Side-chain edits in a minibinder against a Chitinophaga CRP-like cAMP-binding protein

The target is a CRP-like cAMP-binding protein from Chitinophaga.

Target sequence: MSDTLHIKQQLQALLREPLQDWNAFEAILQPVSYKTGELLSEAGKTSQAIYFIATGIVRVYTLHNGKEISLDFSFPGSFCASYASFITRQPAAVNIQAIMPVTGYAFHYADLHQLYHASHQSERIGRLIAEQQYLRKYNRELSFLQYSAQERYAQLLQEHPEVIQHIPIKQIASYLGIEPESLSRIRKNMNATE

Starting binder sequence: MSLEEELQAVENAAEAKRLSYKALNYFRNSGLTKNEKNEENALILVYFLVMLMMAYAAGDEEAVRKFRRKAAKQLKKALRELEEDLREQGLQ

Predicted complex (target, then binder):
Amino acid sequence: MSDTLHIKQQLQALLREPLQDWNAFEAILQPVSYKTGELLSEAGKTSQAIYFIATGIVRVYTLHNGKEISLDFSFPGSFCASYASFITRQPAAVNIQAIMPVTGYAFHYADLHQLYHASHQSERIGRLIAEQQYLRKYNRELSFLQYSAQERYAQLLQEHPEVIQHIPIKQIASYLGIEPESLSRIRKNMNATE
Amino acid sequence: MSLEEELQAVENAAEAKRLSYKALNYFRNSGLTKNEKNEENALILVYFLVMLMMAYAAGDEEAVRKFRRKAAKQLKKALRELEEDLREQGLQ
Repeated sequence: MSDTLHIKQQLQALLREPLQDWNAFEAILQPVSYKTGELLSEAGKTSQAIYFIATGIVRVYTLHNGKEISLDFSFPGSFCASYASFITRQPAAVNIQAIMPVTGYAFHYADLHQLYHASHQSERIGRLIAEQQYLRKYNRELSFLQYSAQERYAQLLQEHPEVIQHIPIKQIASYLGIEPESLSRIRKNMNATE
Repeated sequence: MSLEEELQAVENAAEAKRLSYKALNYFRNSGLTKNEKNEENALILVYFLVMLMMAYAAGDEEAVRKFRRKAAKQLKKALRELEEDLREQGLQ
């Protein structure tokens, strides 16, 4: 019960008005939980759901030549999906993985689209979330052109300081587009006394 | 107000966080050549300011003293090395 208050507050903040159809929206929320290492969405399968992350952190990654390449992290209070697969109904190119215990809600494809047809506010929410995610990806793309990996790491720390404690250095380095050894040296200097 | 004066004036988590953004912006916009050492200095400073923010949020007075000291030392080093780089490039 209290868990749905957080997502309701997020949705109303996005709309900038009360969510009139909340009961219908709440009715399609499916509580989910994942252990560390479990996949919320699997590459090669068609994505069936959009997720809201209530607790924990998820990582979006793909495999290239047997190596994991981290594309994104999602933190509590955010939405996450293999959205290209979700909207195109084609197999996903990425995995979404719990990198620590995760709880949240899933919105399944059929339920969500039924809600969109029945509710102008719900369809508007869908658009606003997609626009917010577009801007997030746009800003990340731009950051690789404008900023060094060190600057991107500083920005990550400023926005999500919990990454130091919860995300393995190898995954952070992959996300920043640098070698783990380069990041390890920087982290050692952060921990040096005087 | 200088970054060093602002650091001395920090009294809470919100101010530490704000200063971390200001500090990163300062070193990014300082007219440096984009050399890795100055970028690393700014990153380490941001890290100590984020840790200071977390120490304030946790009410951990020992950690506040520790990370204020580390941030101050790192800031002085970063500013000194920035000034040296600008002098070497004739940008005084």

All structures and binding effects described here are computed predictions that would need to be confirmed by experiment.

Design 1. Following the edit of arginine 28 to histidine, the binder is predicted to bind far less tightly than the starting sequence, which is the current lead. Arg28, in binder helix 2, rests against Tyr147 in a target loop. Histidine is shorter and usually uncharged, but the variant has no reliable modelled position on the target, so its contacts cannot explain the loss. The edit is not kept.

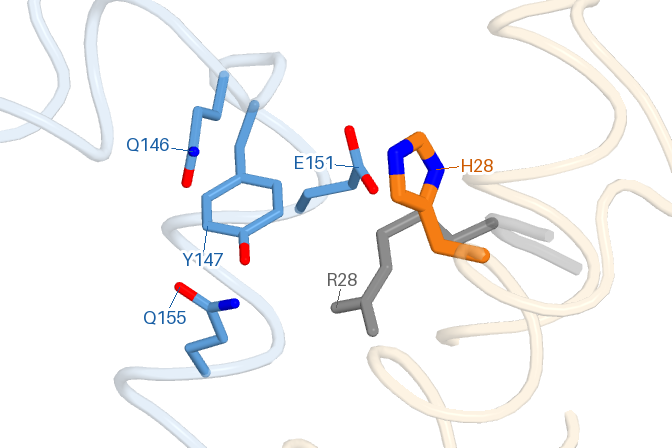
Binder arginine 28 (gray) to histidine (orange), overlaid on the earlier design's pose, with target Gln146, Tyr147, Glu151 and Gln155 in blue. Only one of the repeated predictions is pictured each time, with dashes for its possible hydrogen bonds; the description keeps to bonds found in a majority of the models.

Design 2. After the edit of leucine 43 to alanine, predicted affinity decreases sharply relative to the current lead. Leu43, in binder helix 3, sits among target Gln150, Tyr153, Ala154, Ile186 and Met190. The variant yields no dependable complex, but a methyl group would probably leave much of this largely hydrophobic pocket empty. Leu43 stays.

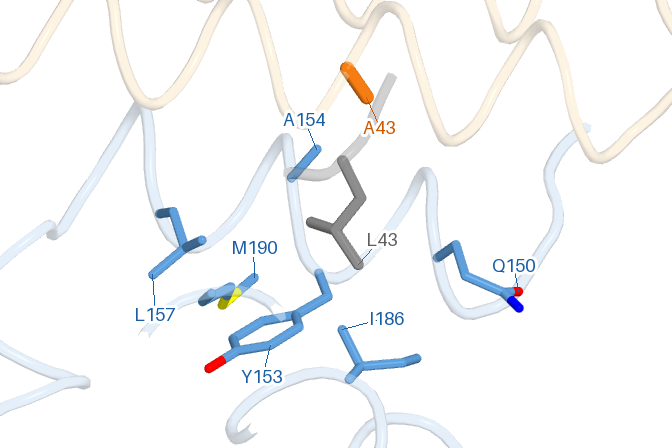
Leucine 43 to alanine, overlaid on the earlier design's pose, with target Gln150, Tyr153, Ala154, Ile186 and Met190.

Design 3. The valine 50 to lysine variant looks, in the prediction, like a much worse binder than the current lead. Val50, in binder helix 3, lies against target Gln158 and Pro161. Lysine cannot be assigned contacts because the variant's placement is uncertain. Its long, charged side chain may be costly to accommodate where a compact nonpolar one fits, and the edit is dropped.

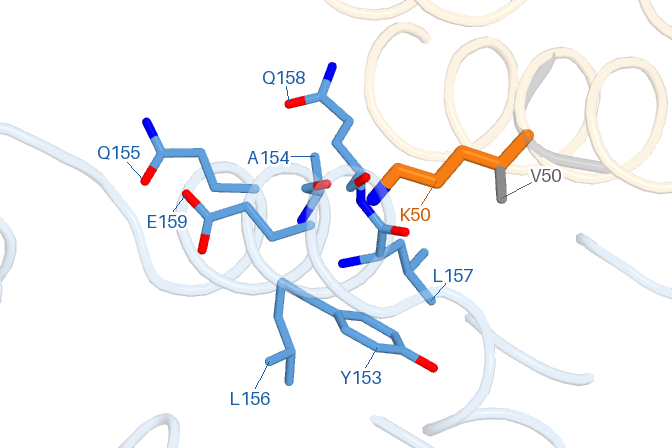
Valine 50 to lysine, overlaid on the earlier design's pose, with target Tyr153 through Glu159.

Design 4. The predicted consequence of changing leucine 43 to aspartate is greatly weakened binding compared with the current lead. No trustworthy bound arrangement emerges. Aspartate would put a carboxylate where the binder's leucine meets target Tyr153, Ile186 and Met190, probably giving up nonpolar contact while also paying to strip water from a charge. The lead is unchanged.

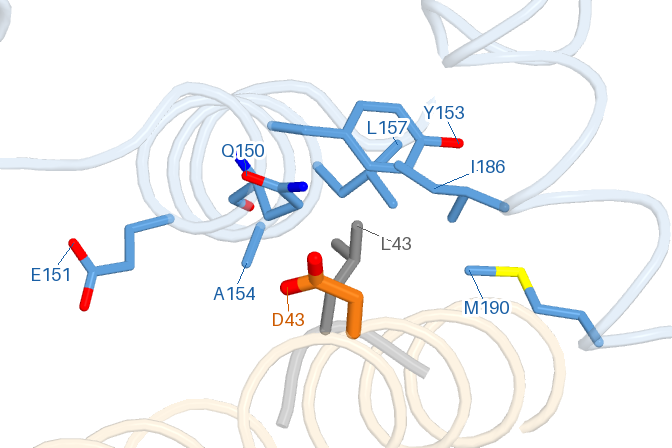
Leucine 43 to aspartate, with target Gln150, Tyr153, Ala154, Ile186 and Met190.

Design 5. Following the edit of glutamate 40 to threonine, the binder is expected to hold the target far less tightly than the current lead does. Glu40, in binder helix 3, forms a salt bridge with target Arg185, a hydrogen bond with Asn189 and a packing contact with Ile186. The variant cannot be placed with confidence. Threonine lacks the charge for the salt bridge and is probably too short to replace the other interactions, so Glu40 is retained.

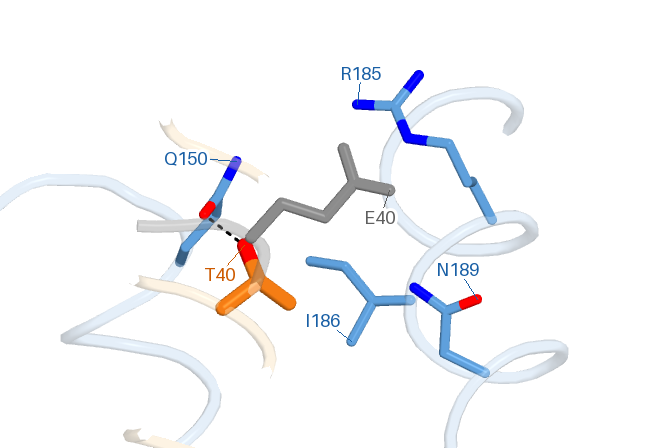
Glutamate 40 to threonine, with target Gln150, Arg185, Ile186 and Asn189.

Design 6. After the edit of methionine 53 to glutamine, computed affinity increases over that of the current lead. Met53, in binder helix 3, packs against target Pro161, which Gln53 only grazes. Elsewhere, binder Lys70 loses its hydrogen bond to the backbone of target Ala192, and binder Lys73 loses its salt bridge with target Glu194. These losses do not explain the gain, although a polar amide may suit the rim of the interface better than methionine. This design becomes the current lead.

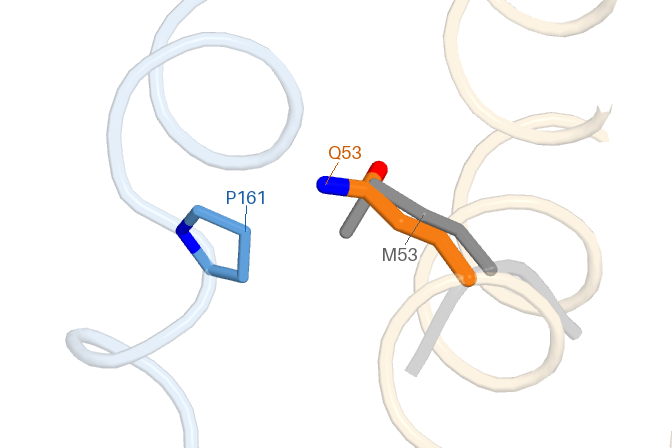
Methionine 53 to glutamine, with target Pro161.

Design 7. The lysine 73 to histidine variant looks, as modelled, like neither a better nor a worse binder than the current lead. In the lead, Lys73 of binder helix 4 only brushes the target's terminal Glu194, and His73 makes no persistent contact at all. So marginal a contact appears to contribute little. The lead keeps Lys73.

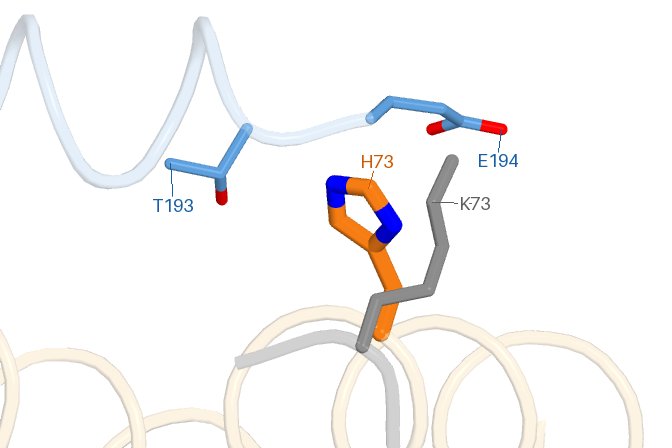
Lysine 73 to histidine, with target Thr193 and Glu194.

Design 8. The computed consequence of changing valine 46 to methionine is much weaker binding than in the current lead. Val46, in binder helix 3, fits against Ala154 and Gln158, a turn apart on a target helix. The variant has no reliable bound structure, but methionine is plausibly too long for the space between the two helices. The edit is discarded.

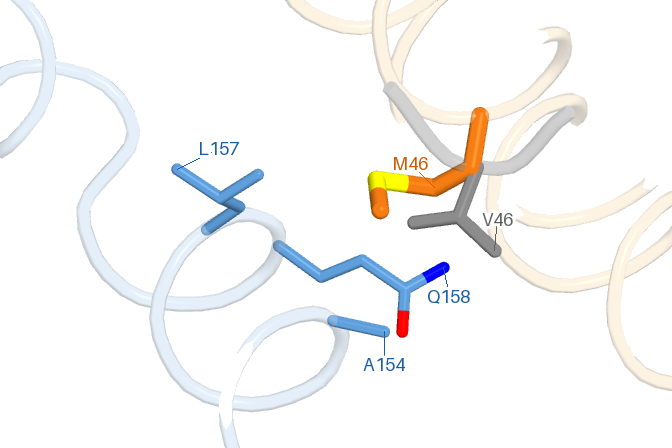
Valine 46 to methionine, with target Ala154, Leu157 and Gln158.

Design 9. Following the edit of leucine 43 to alanine, now in the presence of Gln53, the binder is predicted to bind less tightly than the current lead. Here the modelled complex can be interpreted: binder Ala43 still touches target Gln150 but loses leucine's contacts with Tyr153, Ala154, Ile186 and Met190. This supports the inference from design 2 that the pocket needs nonpolar bulk. Leu43 again stays.

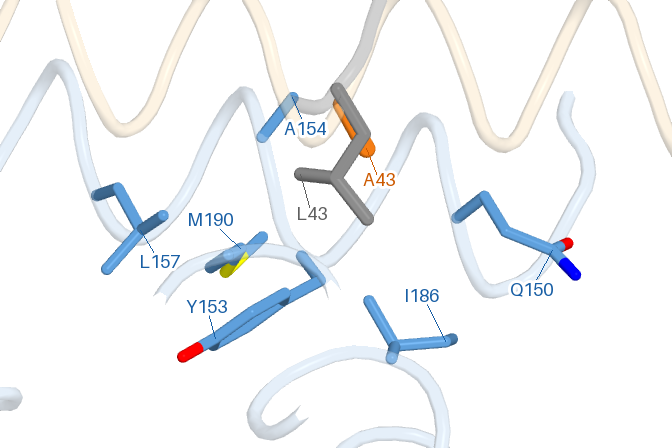
Leucine 43 to alanine, with target Gln150, Tyr153, Ala154, Ile186 and Met190.

Design 10. After the edit of valine 46 to serine, predicted affinity falls far below that of the current lead. The variant's position on the target is uncertain. A small, polar serine probably cannot reproduce the packing of binder Val46 against target Ala154 and Gln158. Together with design 8, this suggests that the site is sensitive to side-chain size in both directions. Val46 is retained.

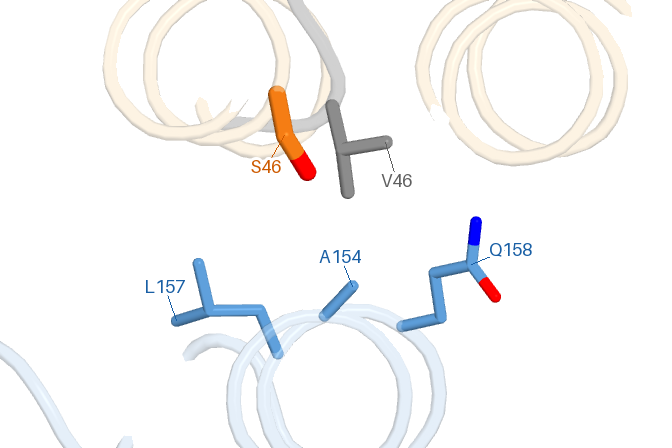
Valine 46 to serine, with target Ala154, Leu157 and Gln158.

Design 11. The serine 20 to asparagine variant is predicted to be a far worse binder than the current lead. Ser20, in binder helix 2, makes a backbone hydrogen bond to target Gln158, and the variant gives no dependable complex for comparison. A side-chain edit need not break a backbone bond, so one possible cause is that the larger residue hinders close approach to the target. The edit is not kept.

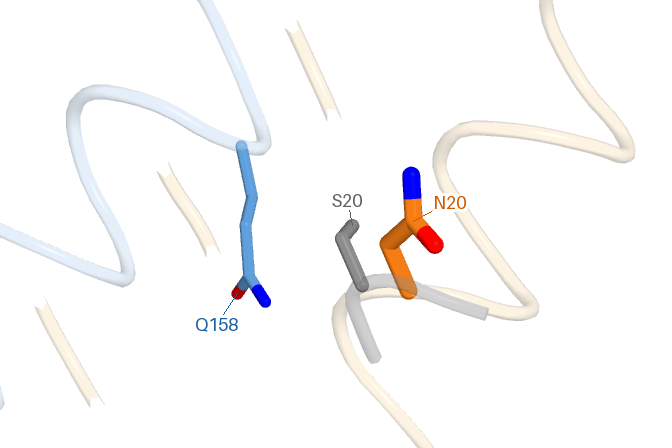
Serine 20 to asparagine, overlaid on the earlier design's pose, with target Gln158.

Design 12. The modelled consequence of changing tyrosine 21 to threonine is greatly weakened binding relative to the current lead. Tyr21, in binder helix 2, lies against target Gln158, which Thr21 scarcely reaches. The aromatic ring probably supplies a broad packing surface that threonine lacks. A new contact between binder Lys70 and target Glu194 does not compensate, and Tyr21 stays.

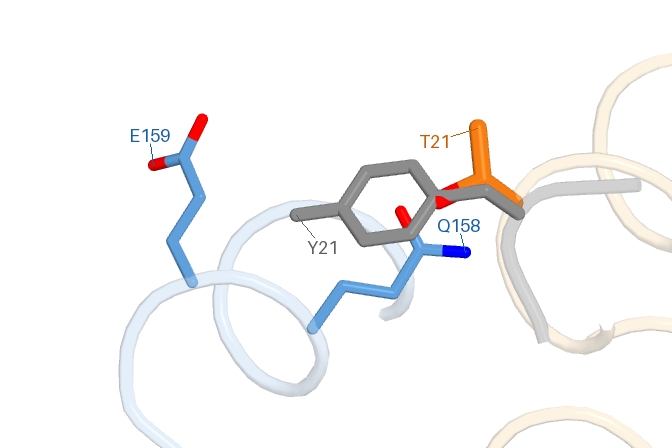
Tyrosine 21 to threonine, with target Gln158 and Glu159.

Design 13. Following the edit of arginine 28 to aspartate, the binder is expected to bind less tightly than the current lead. In this lead, binder Arg28 both rests on target Tyr147 and forms a salt bridge with Glu151. Asp28 loses both interactions and brings its own negative charge close to that glutamate. Repulsion and lost packing probably both contribute, and the edit is dropped.

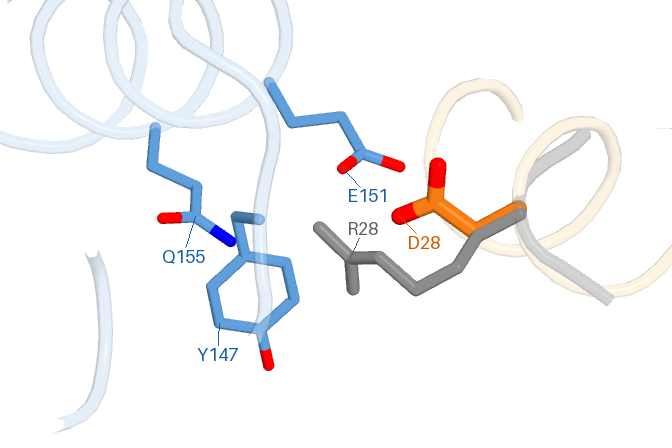
Arginine 28 to aspartate, with target Tyr147, Glu151 and Gln155.

Design 14. After the paired edits of serine 20 to threonine and tyrosine 47 to phenylalanine, computed affinity decreases relative to the current lead. Binder Thr20 packs against target Gln158 in place of the backbone hydrogen bond. In binder helix 3, Phe47 keeps tyrosine's contacts with target Ile164 and Met190 and adds Leu157. Binder Leu24 gains packing against target Gln155 and Gln158, and binder Arg28 gains a hydrogen bond to Gln155, while binder Val46 loses touch with Gln158. The rearrangement around target Gln158 may cost more than the added contacts return, but the effects of the two edits cannot be separated. Neither is carried forward.

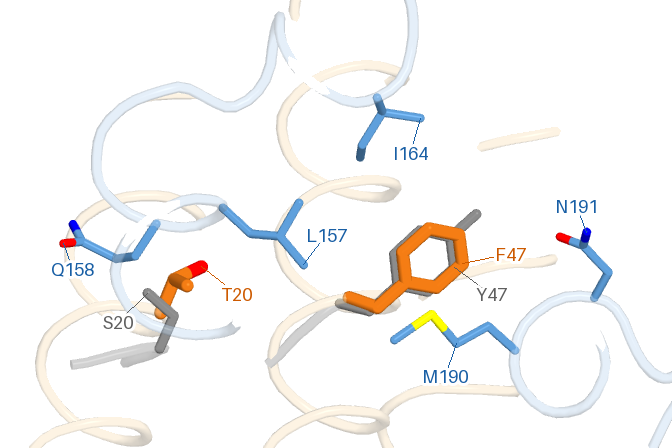
Serine 20 to threonine and tyrosine 47 to phenylalanine, with target Leu157, Gln158, Ile164 and Met190.

Design 15. The variant combining arginine 28 to histidine with aspartate 85 to tyrosine looks, in the prediction, like a better binder than the current lead. Binder His28 keeps the contact with target Tyr147 and replaces the salt bridge to Glu151 with packing and a hydrogen bond. Position 85, in binder helix 4, has no lasting target contact before or after the edit. Histidine's polar ring appears compatible with its site, yet the same edit fares very poorly in design 1, where the binder lacks both Gln53 and Tyr85. Its effect therefore seems to depend on the surrounding sequence, and neither edit can be credited alone. Both pass into the new lead.

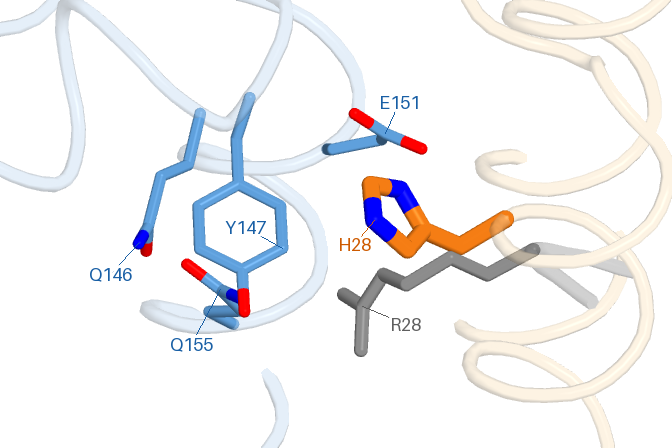
Arginine 28 to histidine, with target Gln146, Tyr147, Glu151 and Gln155.

Design 16. The predicted consequence of changing glutamate 39 to alanine is stronger binding than in the current lead. Glu39, in binder helix 3, hydrogen-bonds to target Ser148 and packs against Ser148 and Gln150, but it also lies near the like charge of target Glu151. Ala39 keeps only the Gln150 contact. Thr33, in a binder loop, now packs against target Glu151 and hydrogen-bonds to it, while binder Lys70 loses a hydrogen bond to the backbone of target Thr193. Relief of repulsion, together with the Thr33 contact, probably outweighs what is lost. This design becomes the current lead.

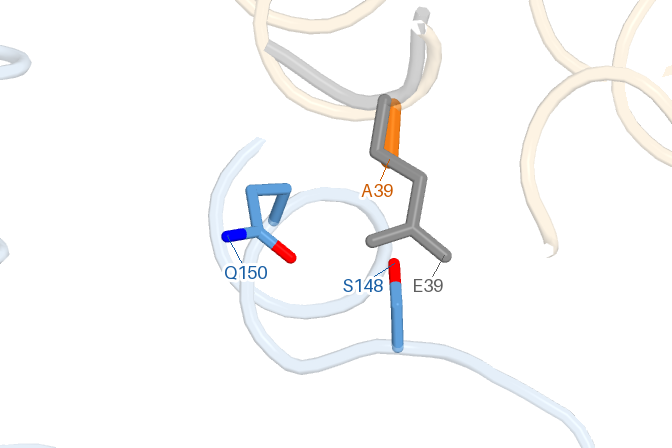
Glutamate 39 to alanine, with target Ser148 and Gln150.

Design 17. Following the edit of valine 46 to leucine, the binder is predicted to bind far less tightly than the current lead. Binder Leu46 still meets target Ala154 but no longer Gln158, and neighbouring binder Tyr47 loses the contact it makes with target Leu157 in the lead. Since leucine is also hydrophobic, its extra length and different branching are the likely causes of the poorer fit. The edit is not kept.

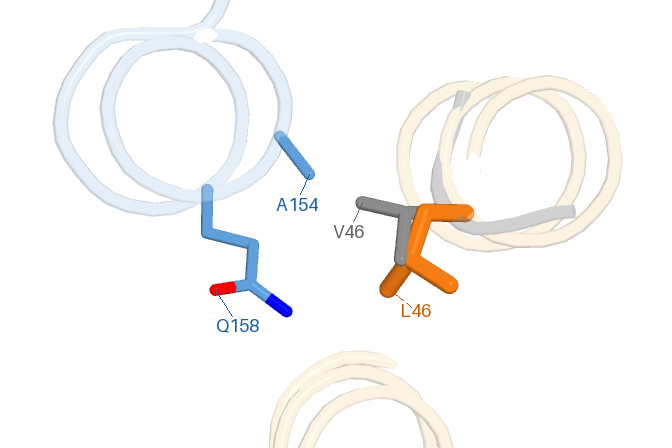
Valine 46 to leucine, with target Ala154 and Gln158.

Design 16 ranks best overall, with a confidently modelled interface and far better predicted binding than the starting sequence. It carries arginine 28 to histidine, glutamate 39 to alanine, methionine 53 to glutamine and aspartate 85 to tyrosine.

Final binder sequence: MSLEEELQAVENAAEAKRLSYKALNYFHNSGLTKNEKNAENALILVYFLVMLQMAYAAGDEEAVRKFRRKAAKQLKKALRELEEYLREQGLQ

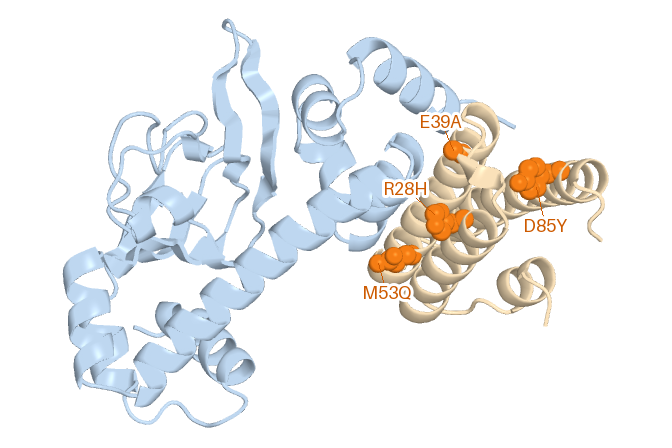
The whole final complex, with the target in pale blue, the binder in pale orange and the side chains that differ from the start as orange spheres.

Against this target, the predictions favor a closely fitted nonpolar face on binder helix 3. Leu43 fills the pocket around target Tyr153, Ile186 and Met190, where alanine and aspartate both fare worse. Binder position 46 prefers valine to serine, leucine or methionine, and position 50 prefers valine to lysine. Binder Tyr47 and Met54 extend this face, with Leu24 alongside on helix 2, although their individual contributions are untested. Around target Gln158, the favored binder residues are a small serine at position 20 and an aromatic tyrosine at position 21.

At the polar sites, the predictions favor complementary charge. Binder Glu40 is worth keeping opposite target Arg185, whereas acidic residues at binder positions 28 and 39 are best avoided near target Glu151. The best design has a small neutral residue at 39 and meets that glutamate with hydrogen bonds from Thr33 and His28, though the histidine is seen to do well only alongside Gln53 and Tyr85. At the periphery, binder position 53 prefers glutamine to methionine, and contacts between binder helix 4 and the target's C-terminal tail appear to matter little.